# An antibody Fv against a hydrophobic face of RHINO

A tyrosine on a β-strand, with a methionine and two phenylalanines nearby, marked the binding site on RHINO, a protein from fruit flies of the melanogaster subgroup. All structures and binding outcomes described here were computed, and none was measured.

Target sequence: GSTKPFGVNRGLDLDKILHCYQMNDDLFMFVTWKGCSSIDAVHINDIKEAYPLQIIKYFESLRIIVPKGSGSGSGSGS

Starting Fv: VH: DVQLQESGPGLVKPSQSLSLTCSVTGYSITSGDYWSWIRQFPGNKLEWMGYISYKGKTNFNPSLKSRFSITRDTSKNQFFLKLNSVTTEDTATYYCTRLDIRRYLIYFWGQGTSVTVSS VL: DIQLTQTTSSLSASLGDRVTISCRASQDIEYLVNWYQQKPDGTVKLLIYYMQNLQSGVPSRFTASGSGRDYSLAISNLEQEDIATYFCQQSVQEPPTFGGGTKLEIK

Computed backbone of the complex, before any changes:
């Protein structure tokens, strides 16, 4: 057979995480690979053991939105 | 060898409910992938309607809101659509499809079944 | 929702020709575009996914190009079996959406 490899089966090092997309419980990452111009959609479970730091850096690069209304939460207890 | 086959009525009256079945052979719908419905209106427009995952979780196109649901019968390896309160604007060819979860890719379509909504 | 526009609704070409089918998105879809072929009998199959991945069994005369909002499918050396309607589809966000289709006829 001659099935073209994709995702982690390319045997290449992860280059960039472009987007993250969630379908219910499944989280997909669109990624590029070093030495390859292709974009793959990979499930996070396929890359989180090998590339945890790159995944962390991707999420850190997202803008943190400070919640409004974090003022007095001390209304009455109870 | 995996096959998807749509079945159901070809004609439904306005205000009634449309029910369609997708029968899957060659692969268990609980083993993987997402199982979805796409319809094609006269004039070629395609509309993604929603999916049910291998775990039974659902997500629907907001345009269909509360009219639409997808269920399944895992013992028969089938999944179903139900569309309530149909109008003539729901006349379409309905396809069931398979999404490859490892590629996040709709890669296999059933043959399609034509449904006309007419009084 | 992301709207995909295929401004050419039908094309006529000769055997052996090269044709190009265009798809313009309402926003940047970052190469996350797929192409489908629908034969006259209604059968639909995937041709190319994520720009550069040719689905197994699809001839290499099908190619895709583009960036940003503008994408194209090219078919070289047209054959009789290429009579079909071609749709683009985006995978950037839910709901996945499709272009309106381009019908190819061989004269």
């Amino acid at each position: 057979g001659s099935t073209k490899p994709f995702g982690v089966n390319r045997g290449l090092d992860l280059d960039k995480i472009l987007h993250c997309y969630q379908m219910n419980d499944d989280l997909f990452m669109f990624v590029t690979w070093k030495g390859c111009s292709s974009i793959d959609a990979v499930h996070i479970n396929d890359i989180k053991e090998a590339y945890p730091l790159q995944i962390i850096k991707y999420f850190e690069s997202l803008r943190i939105i400070v919640p409004k209304g974090s003022g007095s939460g001390s209304g009455s207890g109870s | 060898d995996v096959q998807l086959q749509e079945s159901g009525p070809g004609l439904v009256k306005p205000s009634q409910s449309l029910s369609l079945t997708c029968s899957v052979t060659g692969y268990s719908i609980t083993s993987g992938d997402y199982w979805s419905w796409i319809r094609q209106f006269p004039g070629n427009k395609l509309e993604w309607m929603g999916y049910i995952s291998y775990k039974g979780k659902t997500n629907f196109n907001p345009s269909l809101k509360s009219r639409f649901s997808i269920t399944r019968d895992t013992s028969k390896n089938q999944f179903f659509l139900k569309l309530n309160s149909v109008t003539t604007e729901d006349t379409a060819t309905y396809y069931c499809t398979r999404l490859d979860i490892r590629r996040y890719l709709i890669y296999f379509w059933g043959q399609g079944t034509s449904v006309t909504v007419s009084s | 929702d992301i709207q995909l526009t295929q401004t050419t609704s039908s094309l006529s070409a000769s055997l052996g020709d090269r044709v190009t089918i265009s798809c313009r998105a309402s926003q940047d879809i970052e190469y996350l575009v797929n192409w489908y072929q629908q034969k006259p009998d209604g059968t639909v199959k995937l041709l190319i996914y994520y720009m550069q991945n040719l689905q197994s069994g699809v001839p290499s005369r099908f190619t895709a190009s583009g960036s940003g909002r503008d994408y194209s499918l090219a078919i070289s050396n047209l054959e009789q079996e290429d009579i079909a309607t071609y749709f683009c589809q985006q995978s950037v966000q839910e709901p996945p959406t499709f272009g309106g289709g381009t019908k190819l006829e061989i004269k």

Binder residues are labelled HC (heavy chain) or LC (light chain) and numbered sequentially along each chain. Unlabelled residues belong to the target. Each mutant was built on the current lead, initially the starting Fv, and compared with it.

## CDR-H3 and the surrounding polar contacts

Mutant 1 combined HC Arg102Tyr, LC Leu32Asn and LC Gln52Leu. The original residues formed a salt bridge with Asp46, packed against Phe30 and hydrogen-bonded to Ser37, respectively. Under these mutations, predicted binding was worse. No reliable pose emerged, though a polar asparagine would plausibly suit Phe30 less well than leucine.

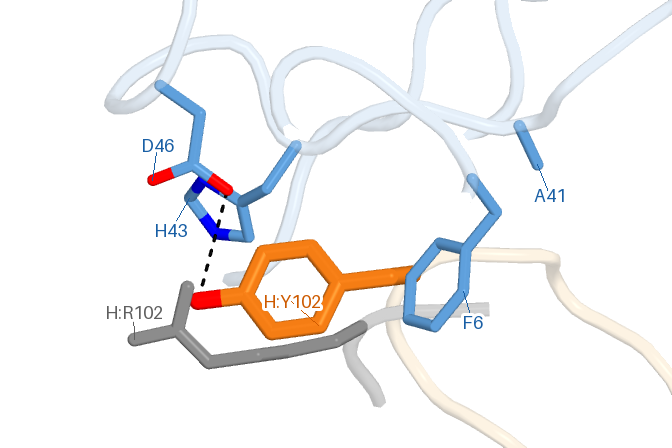
HC Arg102Tyr near Phe6, Ala41, His43 and Asp46, with the old side chain gray, the new one orange and target residues blue. Here and below, any dashes link polar atoms that lie close in one sampled model; the text counts only contacts that most of the models share.

Mutant 2 carried HC Ile101Lys, HC Arg102Lys and LC Asn53Tyr. The isoleucine lay against Asp26, Phe28 and His43, the arginine paired with Asp46, and the asparagine hydrogen-bonded to Arg10. The result was a predicted loss of affinity. The binding geometry was uncertain, but placing a charge against Phe28 may have been costly.

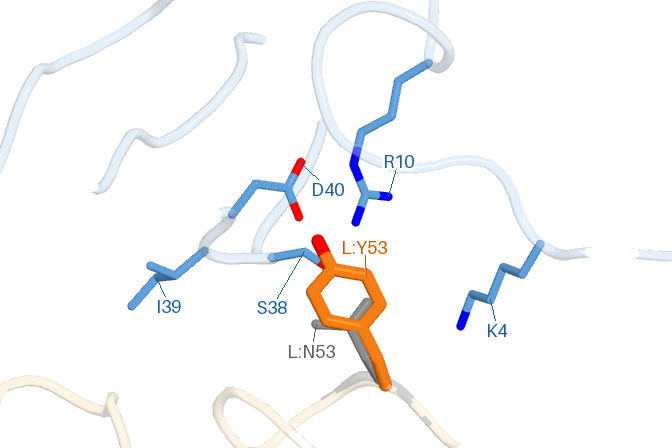
LC Asn53Tyr, overlaid on the earlier pose, near Arg10, Ser38 and Ile39.

Mutant 3 paired LC Glu30Leu, at a residue hydrogen-bonded to His19, with LC Tyr50Arg, whose ring rested on Phe30 and Ala41. In this binder, the pair reduced predicted binding. The complex could not be modelled confidently; arginine may have been a poor substitute for a ring on that nonpolar patch.

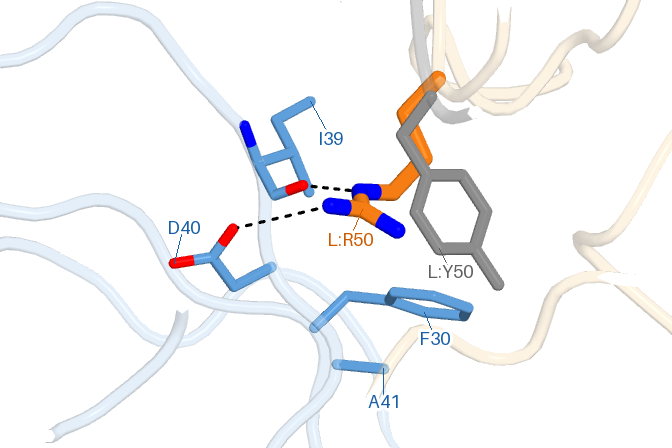
LC Tyr50Arg near Phe30, Ile39, Asp40 and Ala41.

Mutant 4 introduced HC Arg103Tyr and LC Glu30Asp, replacing contacts with Phe6 and His19, respectively. Under this pair, modelled binding was weaker. Without a dependable pose, the cause remained open.

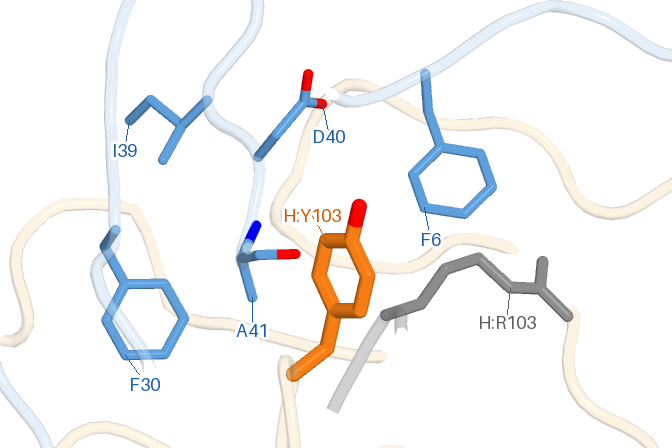
HC Arg103Tyr, overlaid on the earlier pose, near Phe6, Phe30 and Ala41.

Mutant 5 joined HC Tyr34Trp, HC Thr58Asp and HC Arg103Tyr. The tyrosine packed against Met23 and Asp26, hydrogen-bonding to the former's backbone and to the latter. The threonine grazed Asn24, and the arginine lay on Phe6. Predicted affinity fell. The pose was again uncertain, although tryptophan lacks the hydroxyl that probably supported those bonds.

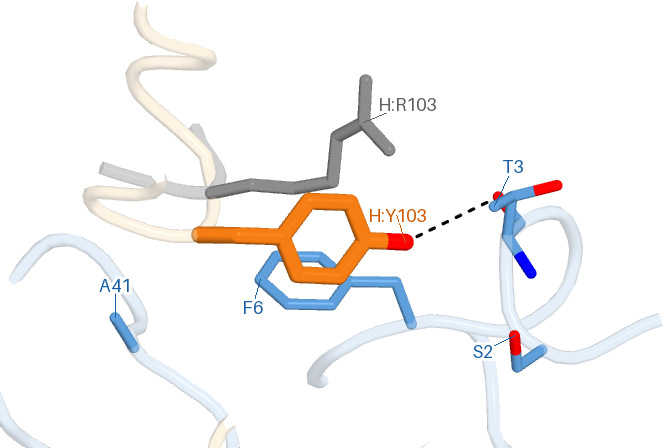
HC Arg103Tyr near Ser2, Thr3, Phe6 and Ala41.

Mutant 6 combined HC Arg102Thr, at the salt bridge to Asp46, with LC Ser91Met, where the serine only brushed Phe30. In this binder, the pair greatly boosted predicted binding, and the mutant became the current lead. The threonine lightly touched Phe6, while the methionine packed against Tyr21. HC Tyr54 gained a hydrogen bond to Asp26 and HC Leu105 reached Phe28, although HC Tyr104 left Tyr21 and Met23. The salt bridge was evidently dispensable, and new nonpolar packing may have outweighed it, but neither mutation was tested alone.

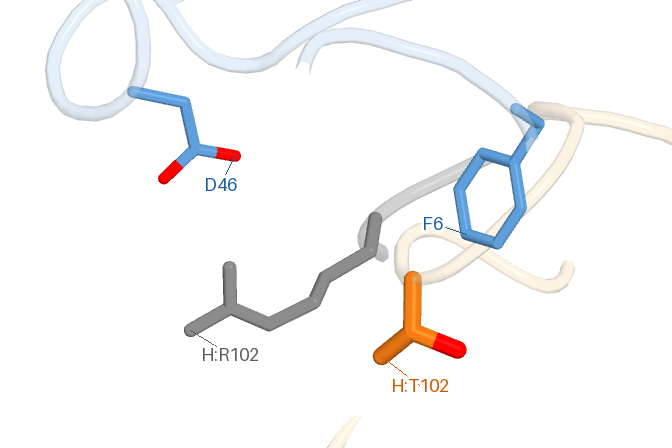
HC Arg102Thr with Phe6 and Asp46.

## The aromatic face and its rim

Mutant 7 carried HC Tyr51Arg and LC Glu30Trp, replacing packing on Met23 and a hydrogen bond to His19. Under these mutations, predicted binding was essentially unaffected, so they were not kept. The arginine hydrogen-bonded to Asn24, and the tryptophan only skimmed Leu18. The exchanged contacts may have roughly balanced.

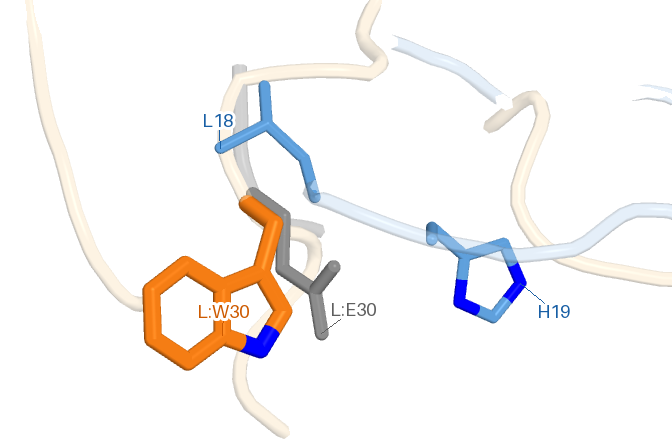
LC Glu30Trp beside Leu18 and His19.

Mutant 8 introduced HC Lys57Ser, HC Arg103Thr and HC Tyr104Leu. The lysine touched Asn24 and formed a salt bridge with Asp25, while the other two lay against Phe6. The mutant showed a predicted affinity gain and became the current lead. The serine hydrogen-bonded to Asn24, and the threonine stayed on Phe6. The leucine settled among Tyr21, Phe28, Phe30 and Ala41, while HC Leu105 lost contact with the two phenylalanines there. A compact aliphatic side chain probably fitted well among the rings, though the credit belonged to all three mutations together.

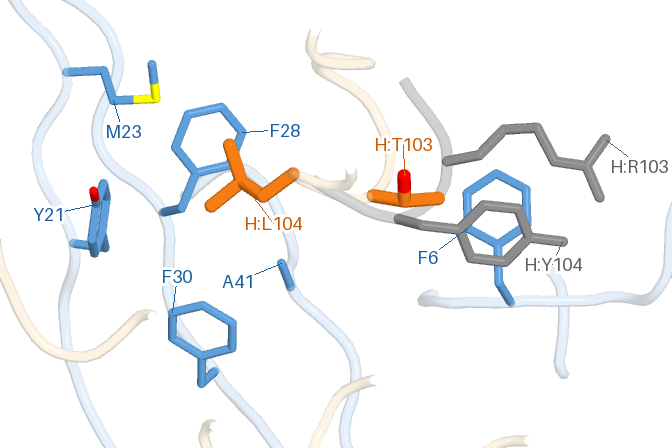
HC Tyr104Leu and HC Arg103Thr, with the old binder overlaid on the new pose, near Phe6, Tyr21, Phe28 and Phe30.

Mutant 9 paired LC Asn53Ser, at a hydrogen bond to Ser38, with LC Glu94Pro, at a residue resting on Tyr21. In this binder, the pair did not appreciably alter predicted binding and was set aside. Proline preserved the packing on Tyr21, while serine kept only a faint contact with Ser38, suggesting that this peripheral bond contributed little.

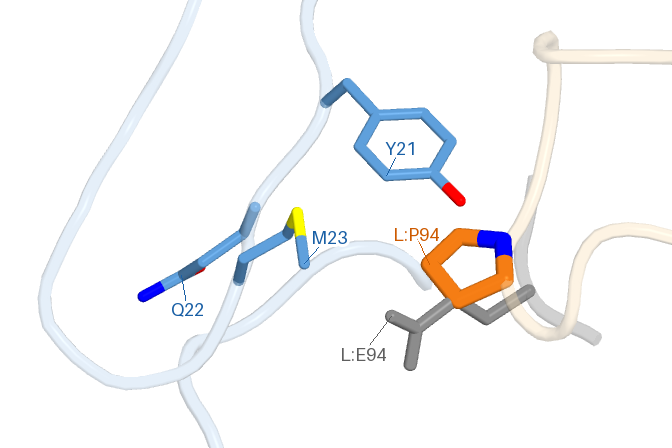
LC Glu94Pro beside Tyr21, Gln22 and Met23.

Mutant 10 combined HC Tyr34His, at the tyrosine bonded to Asp26 and the Met23 backbone, with LC Tyr31Arg, which faced Ile39. Under these mutations, computed binding was worse. Histidine still packed on Met23 and arginine on Ile39, but both hydrogen bonds disappeared, as did contacts from HC Tyr51 and HC Ser57 to Asn24. The shorter histidine probably could not reach the tyrosine's polar partners.

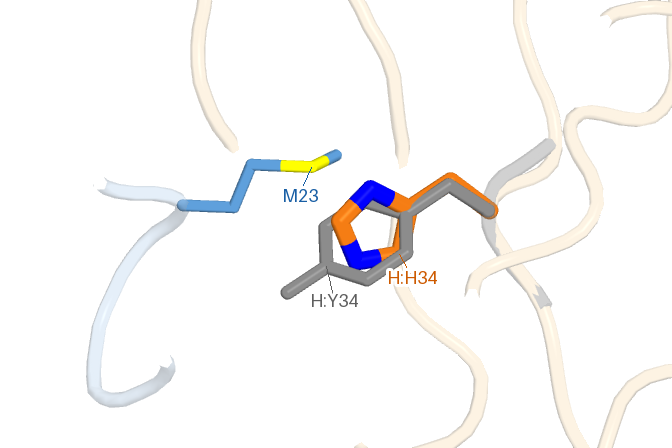
HC Tyr34His beside Met23, with the old binder overlaid on the new pose.

## The strand from Leu18 to Met23

Mutant 11 carried HC Leu99Tyr, HC Thr103Trp and LC Leu32Phe. The first residue packed on Met23, the second on Phe6, and the third on His19 and Phe30. Predicted affinity dropped sharply. The new rings kept those partners, and the phenylalanine added Leu18. However, HC Leu104 lost Phe28 and HC Thr102 lost Phe6, while HC Leu105 moved onto Phe28, Phe30 and Ala41. Added bulk may have shifted CDR-H3, though the contacts did not fully explain so large a loss.

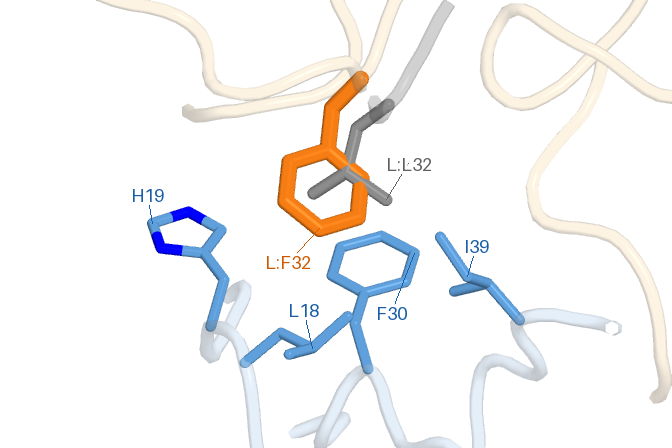
LC Leu32Phe among Leu18, His19, Phe30 and Ile39.

Mutant 12 introduced HC Leu99Arg, HC Asp100Glu and LC Leu32Trp. The leucines lay on Met23 and on His19 and Phe30, respectively; the aspartate had no stable contact. In this binder, the trio boosted predicted binding and gave the new current lead. Arginine packed along Tyr21 and Met23 and hydrogen-bonded to Tyr21, tryptophan spanned Leu18, His19 and Phe30, and glutamate remained free of the target. Backbone hydrogen bonds appeared from HC Thr102 to Ala41 and from LC Met91 to His19, although HC Tyr34 lost its bond to Met23. Phenylalanine had reached the same partners as tryptophan in mutant 11, so ring coverage alone seemed an insufficient explanation. Arginine's mix of packing and hydrogen bonding may also have mattered.

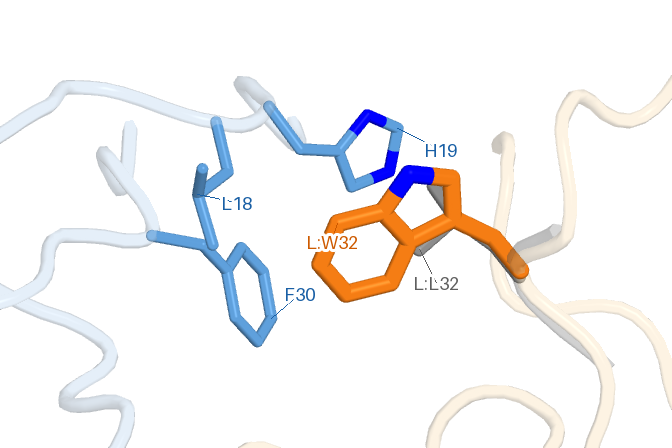
LC Leu32Trp with Leu18, His19 and Phe30, with the old binder overlaid on the new pose.

## The edges of the CDR loops

Mutant 13 combined LC Glu30Ser, LC Met51Ala and LC Pro96Thr. Only the proline touched the target, lightly, at Tyr21. Under these mutations, predicted binding was about the same, and the current lead stayed. Threonine kept that light touch. LC Gln93 and LC Glu94 lost hydrogen bonds to Tyr21, perhaps offset by a new one from HC Tyr51 to the Asn24 backbone.

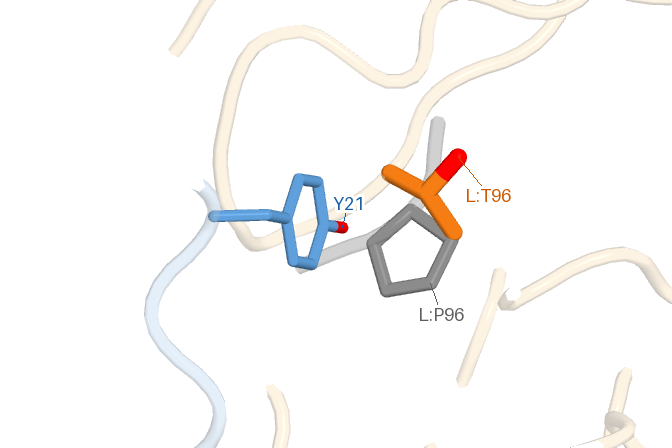
LC Pro96Thr beside Tyr21.

Mutant 14 paired LC Tyr31Lys, at a position now without lasting target contact, with LC Pro96Thr at the edge of Tyr21. Predicted affinity was level with the current lead, which was retained. Lysine found no partner, and the LC Gln93 backbone bond to Tyr21 was again lost, apparently at little cost.

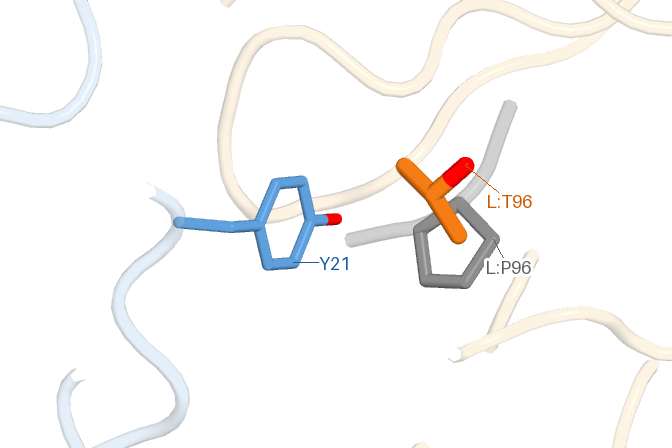
LC Pro96Thr next to Tyr21.

Mutant 15 carried HC Ile101Val and HC Thr102Val. The isoleucine packed on Phe28, and the threonine lay on Phe6 while bonding backbone to backbone with Ala41. In this binder, the pair reduced predicted binding. The valines kept all these contacts, leaving no clear explanation, although the missing methyl group or hydroxyl might have mattered.

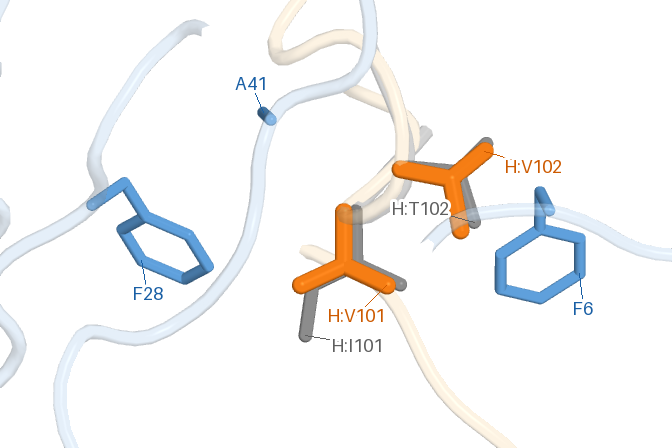
HC Thr102Val and HC Ile101Val near Phe6, Phe28 and Ala41.

Mutant 16 joined HC Tyr107Asp and LC Glu30Ser, both without steady target contact, to LC Pro96Thr, which skirted Tyr21. Under these mutations, modelled binding was little changed, and they were not adopted. The new residues gained no partners, and the LC Gln93 bond disappeared once more. These positions probably lay too far out to contribute much.

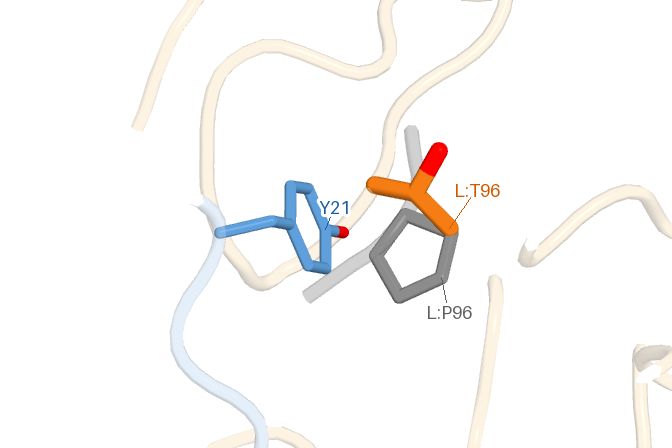
LC Pro96Thr alongside Tyr21.

## The assembled interface

Mutant 12 was the best design overall, with a confidently modelled interface and far stronger predicted binding than the starting Fv. It carried HC Lys57Ser, Leu99Arg, Asp100Glu, Arg102Thr, Arg103Thr and Tyr104Leu, together with LC Leu32Trp and Ser91Met.

Final Fv: VH: DVQLQESGPGLVKPSQSLSLTCSVTGYSITSGDYWSWIRQFPGNKLEWMGYISYKGSTNFNPSLKSRFSITRDTSKNQFFLKLNSVTTEDTATYYCTRREITTLLIYFWGQGTSVTVSS VL: DIQLTQTTSSLSASLGDRVTISCRASQDIEYWVNWYQQKPDGTVKLLIYYMQNLQSGVPSRFTASGSGRDYSLAISNLEQEDIATYFCQQMVQEPPTFGGGTKLEIK

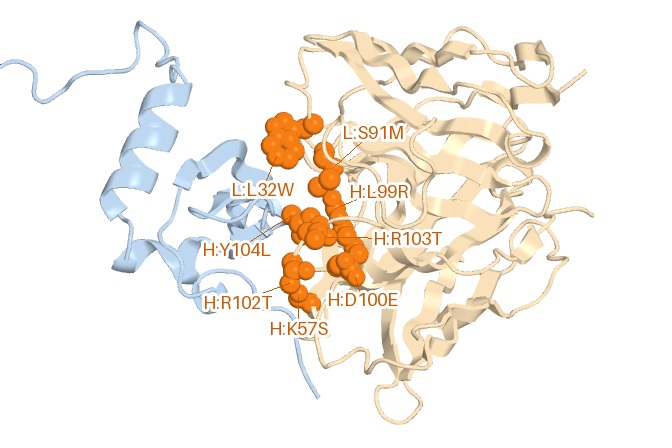
The final complex, with the target pale blue, the binder pale orange and the side chains that differ from the start as orange spheres.

The predictions favored close nonpolar packing across Tyr21, Met23, Phe28 and Phe30. HC Leu104 supplied a compact central side chain, supported by HC Ile101 on Phe28 and by LC Trp32, LC Tyr50 and LC Met91 on Phe30. Polar groups complemented this core: HC Arg99 bonded to Tyr21, HC Tyr34 to Asp26, and the backbone of the small HC Thr102 to Ala41. The salt bridges to Asp25 and Asp46 appeared expendable.

Because mutations came in groups, the warnings applied to combinations. The predictions disfavored those that placed charge at HC 101 or LC 50, replaced HC Tyr34, put an aromatic ring at HC 103, or set valines at both HC 101 and HC 102.